A patch of aromatic rings interspersed with charged groups poses a double problem for a binder, which must cover the nonpolar surface while leaving the charges either paired or in water. The site considered here, on a cyclin from the Colletotrichum acutatum species complex, is such a patch. All structures and outcomes below come from computation, and none has been checked by experiment.

The target sequence: MPDMSRFPDGIREMRPDIVRHLQVAHAMLGLLPETLFLSVNIVDRFCCEQSFCGEAYYKLIGCTALWIASKYIEAKGRVPSLKRLMQFIPEGYYRDERFFIRLEMDILTELK

The starting 73-residue minibinder: MSLEEKLRELIKKFSKGEINDVAAVVAILELAKKHPKEVEKIIKESGFKAPKSKIGKEMFKILKENLKEILKK

The binder lays its second helix across target Y57, Y93, Y94 and F99, and its fourth along target D96, R98 and R102. Every swap is made in the binder and judged against the working design, the best so far, which is initially the starting sequence.

The first design is D21E/L29K. Binder D21 lies near the like charge of target D106, and L29 rests on target Y93 and F99. The pair ranks worse. No reliable bound arrangement emerges, so neither swap can be assessed from its contacts.

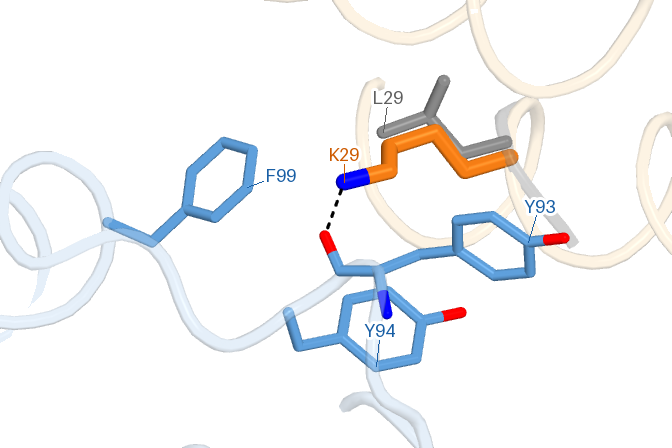
L29K near target Y93, Y94 and F99, with the old side chain in gray, the new one in orange and target residues in blue. Throughout, dashed lines are the polar contacts of just the one model drawn; the text goes by what most predictions agree on, which may be fewer bonds.

K73Q changes the binder's last residue, which has no lasting contact with the target. The swap is predicted to be harmless. Glutamine also stays clear of the interface, and the starting sequence is retained.

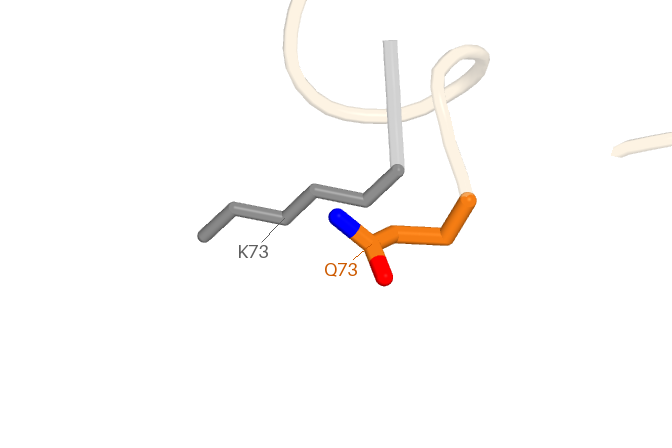
K73Q, with no target residue close enough to be drawn.

Next, L29K alone replaces the leucine on target Y93 and F99. This design is predicted to bind far more weakly. The model again cannot place the binder with confidence, probably because lysine's charge is costly to bury among these rings.

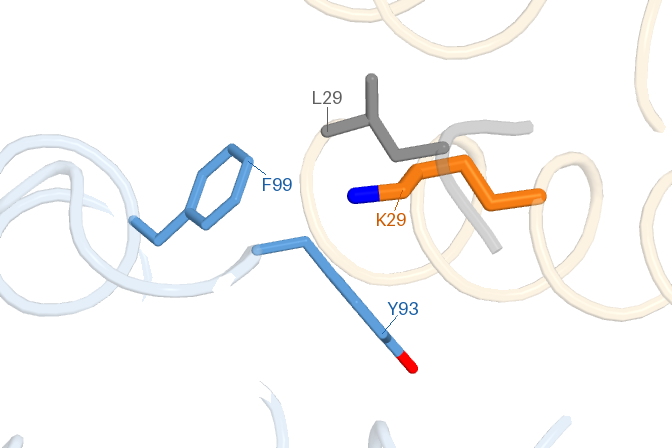
L29K with target Y93 and F99.

I62L rearranges the branching of a fourth-helix side chain that lies against target R98 and F99. The ranking hardly moves. Leucine keeps these partners and reaches target D96, while binder N66 loses its hydrogen bond to that aspartate. Either aliphatic shape seems to fit.

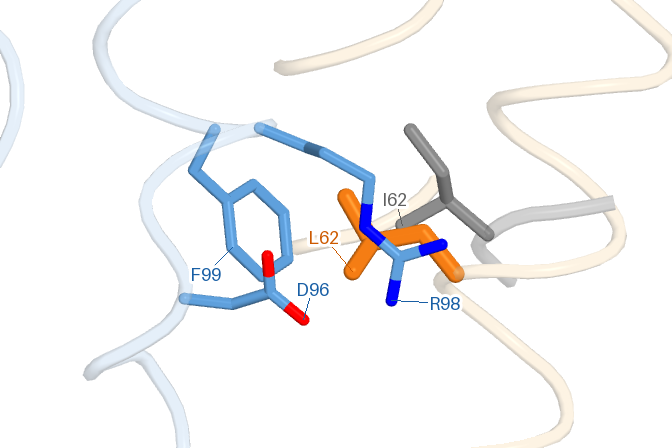
I62L with target D96, R98 and F99.

L29M/I62Y alters both the leucine on target Y93 and F99 and the isoleucine on target R98 and F99. The modelled interface is about as good as before. Methionine touches target Y93 and Y94, and tyrosine adds a hydrogen bond to the backbone of target Y93. Binder E65, however, loses its salt bridge to target R98, so gains and losses may cancel.

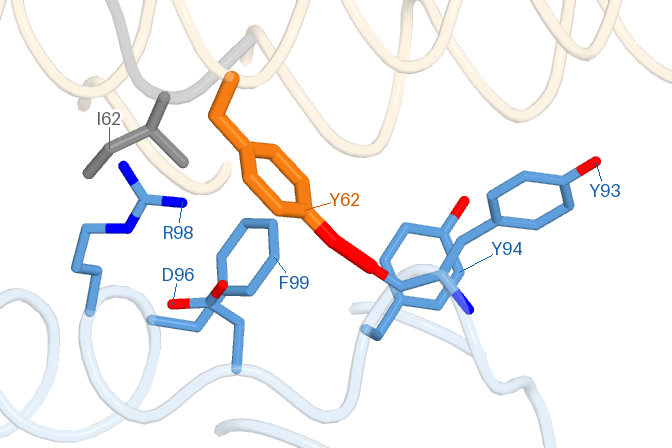
I62Y with target Y93, Y94, D96, R98 and F99.

In I19F/E65H, the residues replaced are a loop isoleucine touching target F52 and the glutamate paired with target R98. Weaker binding is predicted. Neither new side chain holds a contact, and the hydrogen bond from binder N20 to target D106 disappears. Either swap could be responsible.

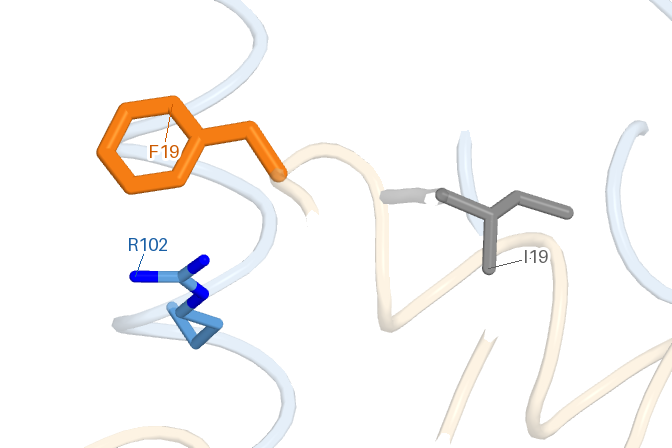
I19F with target R102, the old binder laid onto the new pose.

E30D/E65N shortens two glutamates. Binder E30 touches target A56 and hydrogen-bonds to target Y93 and Y94, while E65 pairs with target R98. The modelled interface deteriorates. Aspartate keeps only the alanine contact, apparently too short to reach the tyrosines, and neutral asparagine cannot form the salt bridge.

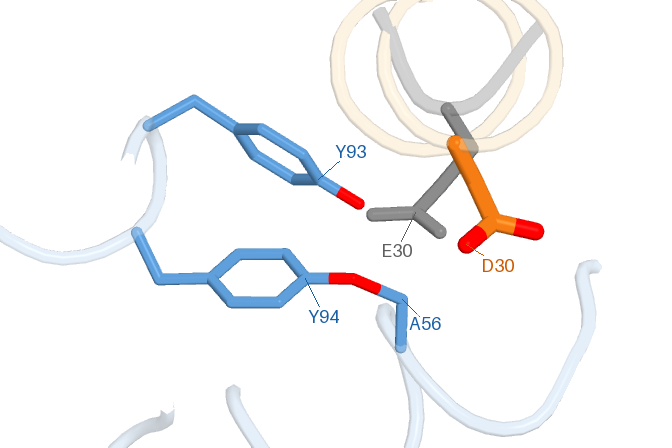
E30D with target A56, Y93 and Y94.

V25F enlarges a second-helix residue that leans on target F99. It ranks level with the working design. The new ring meets the same partner, while binder L29 loses touch with target Y93, so the extra bulk seems to buy nothing.

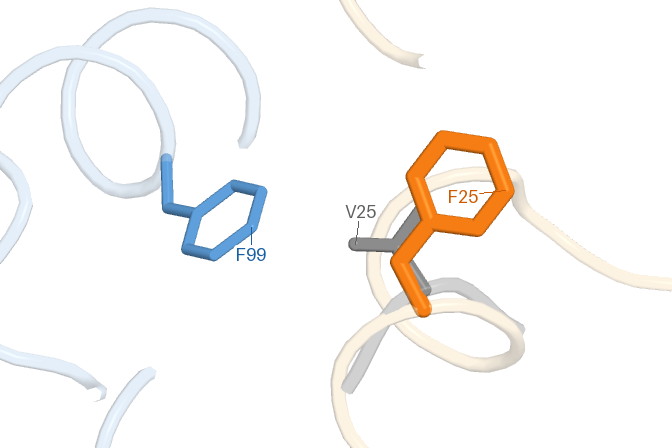
V25F with target F99.

L29S/N66S puts serine in place of the leucine on target Y93 and F99, and of the asparagine that touches target Y93 and hydrogen-bonds to target D96. Predicted binding is essentially unchanged. S29 meets target Y94 and S66 only grazes target Y93, while binder V22 and E69 gain contacts that may compensate. Tolerance of serine suggests that L29K suffers from what lysine brings more than from the loss of leucine.

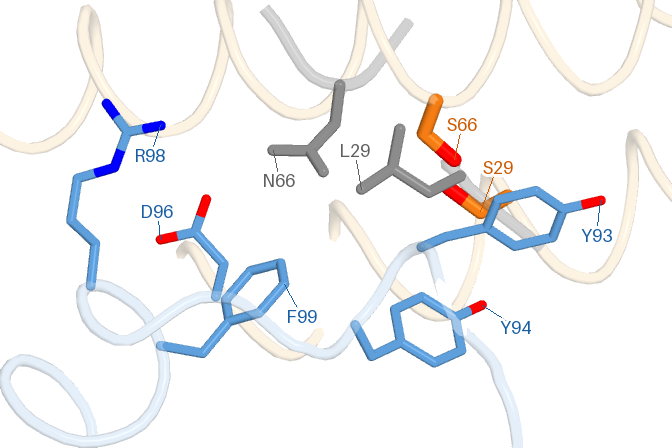
N66S and L29S with target Y93, Y94, D96, R98 and F99.

I62H brings a polar ring to the position resting on target R98 and F99. It is predicted to be harmful. Yet histidine hydrogen-bonds to target D96, R98 and the Y93 backbone. Binder E30 and N66 lose hydrogen bonds to target Y93 and D96 respectively, and the new bonds may not repay the cost of taking a polar ring out of water.

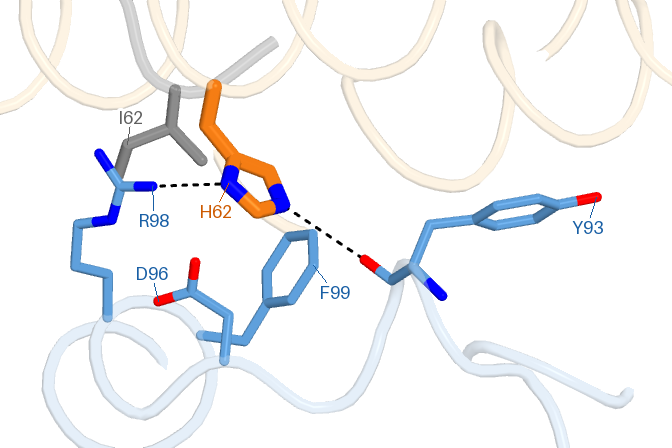
I62H with target Y93, D96, R98 and F99.

N20D/V26A changes an asparagine hydrogen-bonded to target Y57 and D106, and a valine nestled among target A56, Y57 and Y94. The design ranks far worse. It has no dependable bound structure. Aspartate could repel target D106 and alanine could leave a cavity, but the two effects cannot be separated.

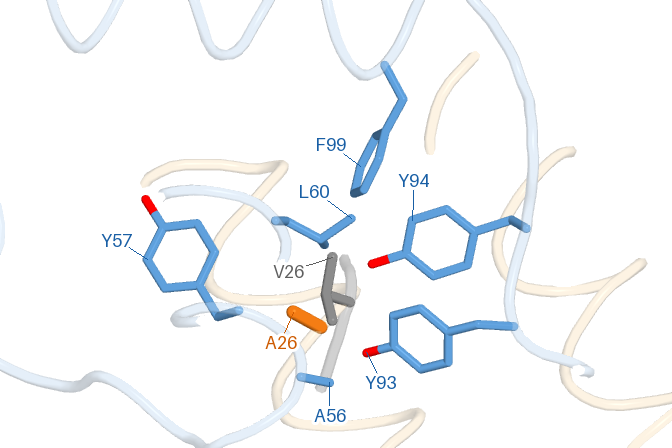
V26A with target A56, Y57, L60, Y93, Y94 and F99.

E30I/M59Y replaces the glutamate bonded to target Y93 and Y94 and a methionine lying on target F99 and R102. The combination is predicted to bind more weakly. Tyrosine keeps methionine's partners and bonds to the backbone of target R98, but isoleucine merely brushes target A56. The missing glutamate hydrogen bonds are a plausible cause.

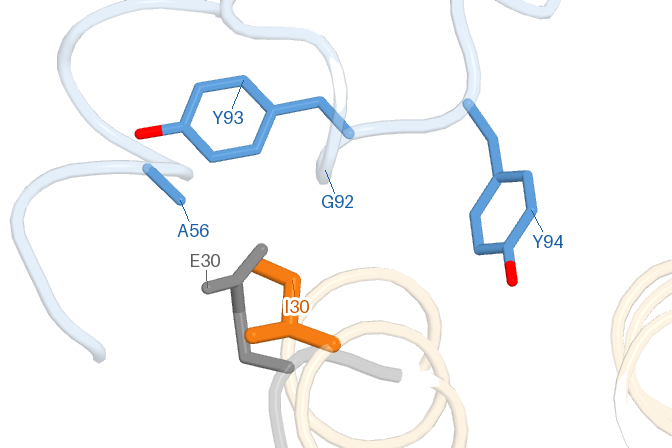
E30I with target A56, G92, Y93 and Y94.

L29Y/E65Q exchanges the leucine on target Y93 and F99 and the glutamate facing target R98. This ranks below the working design. Tyrosine settles against target Y93 and Y94, while glutamine finds no stable partner. Every design replacing E65 has fared worse, suggesting that its charge helps, although each carries a second swap and L29M/I62Y tolerates losing the bridge.

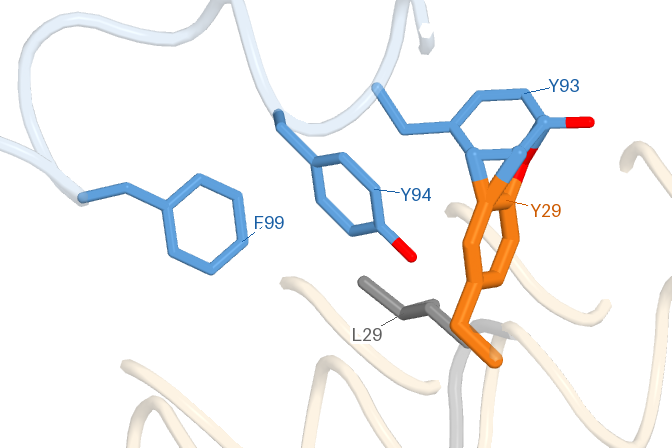
L29Y with target Y93, Y94 and F99.

N66K lengthens and charges the residue that touches target Y93 and hydrogen-bonds to target D96. The binder is predicted to bind far more tightly, and this becomes the working design. Lysine forms a salt bridge with target D96, lies along target Y93 and hydrogen-bonds to its backbone. Binder L29 and E30 shift toward target Y94, and binder I70 reaches target Y93. Unlike lysine at position 29, this one has an acid to pair with, which probably outweighs its proximity to target R98.

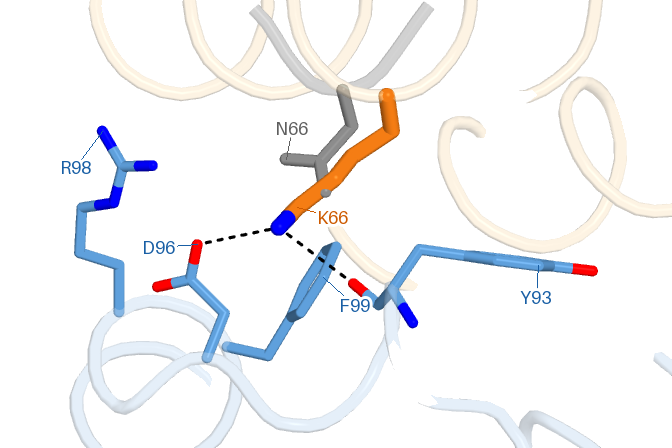
N66K with target Y93, D96, R98 and F99.

On this background, A23E/E30K changes an alanine against target Y57 and the glutamate now touching target A56 and hydrogen-bonded to target Y94. The modelled interface deteriorates sharply. E23 adds contact with target F52 and a bond to the backbone of target C53, but K30 touches Y94 without bonding to it. A salt bridge between binder K33 and target E91 is also lost. Either new charge may be poorly accommodated among the rings.

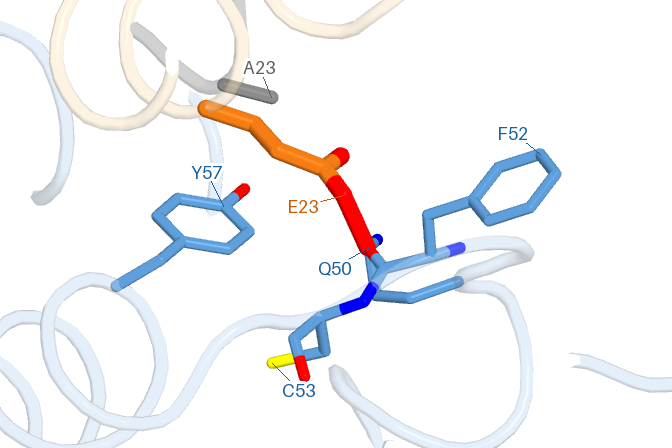
A23E with target Q50, F52, C53 and Y57.

D21S/I62D replaces an aspartate that now has no persistent contact and the isoleucine on target R98 and F99. The pair is predicted to be harmful. Serine makes no contact either, while D62 gives up the packing and sits near the like charge of target D96. With I62H, this suggests that position 62 prefers a largely nonpolar side chain.

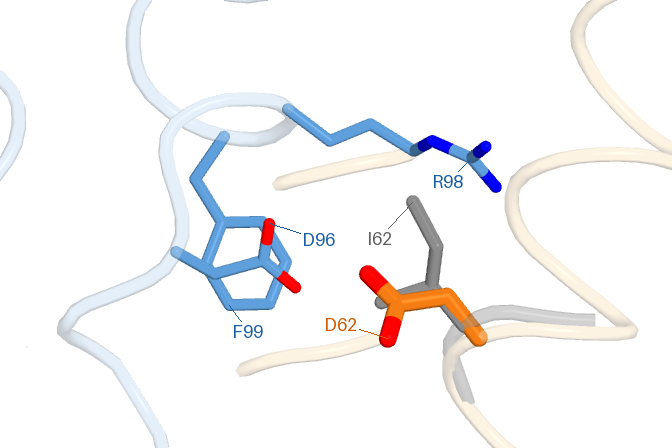
I62D with target D96, R98 and F99.

I55T/K73Q combines a change to the isoleucine against target R102 with the swap of the free terminal lysine. It ranks better and becomes the working design. Threonine still touches R102, glutamine remains free, and binder V22 gains contact with target L103. The earlier neutrality of K73Q points toward threonine, perhaps a better neighbor for a charged arginine, but I55T is never tried alone and the contacts explain little.

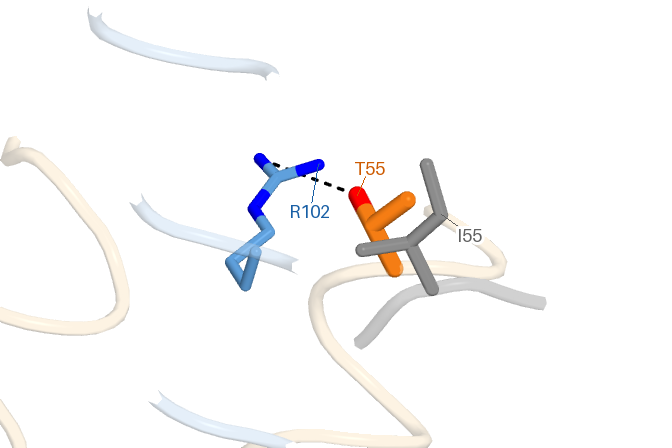
I55T with target R102.

The best design overall is therefore I55T/N66K/K73Q, which ranks far above the start and has a confidently modelled interface.

Its sequence: MSLEEKLRELIKKFSKGEINDVAAVVAILELAKKHPKEVEKIIKESGFKAPKSKTGKEMFKILKEKLKEILKQ

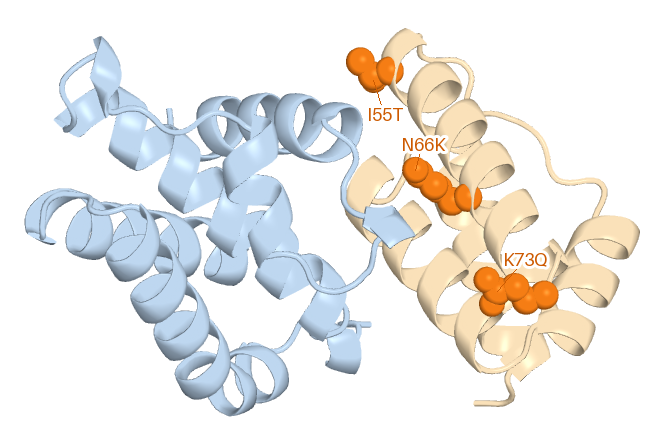
The final complex, with the target in pale blue, the binder in pale orange and the side chains that differ from the start as orange spheres.

For this target, the predictions favor a nonpolar center bordered by well-matched polar groups. Binder V22, A23, V25 and V26 cover target Y57, Y94 and F99, while M59 and I62 meet F99 from the other helix. Position 62 accepts leucine, and tyrosine alongside L29M, whereas position 29 tolerates varied uncharged residues in combination with other swaps.

At the border, the clearest predicted gain is lysine at binder position 66, long enough to lie along target Y93 and pair with target D96. Threonine at 55 appears to suit target R102. On evidence from paired swaps, the predictions also favor keeping binder E30 for target Y94, E65 for target R98, and N20 and V26 beside target Y57. They disfavor lysine at 29, histidine or aspartate at 62, and new charges at 23 and 30 together. An added hydrogen bond is not enough to improve the ranking, and seems most useful when the side chain also matches the charge and shape of its surroundings.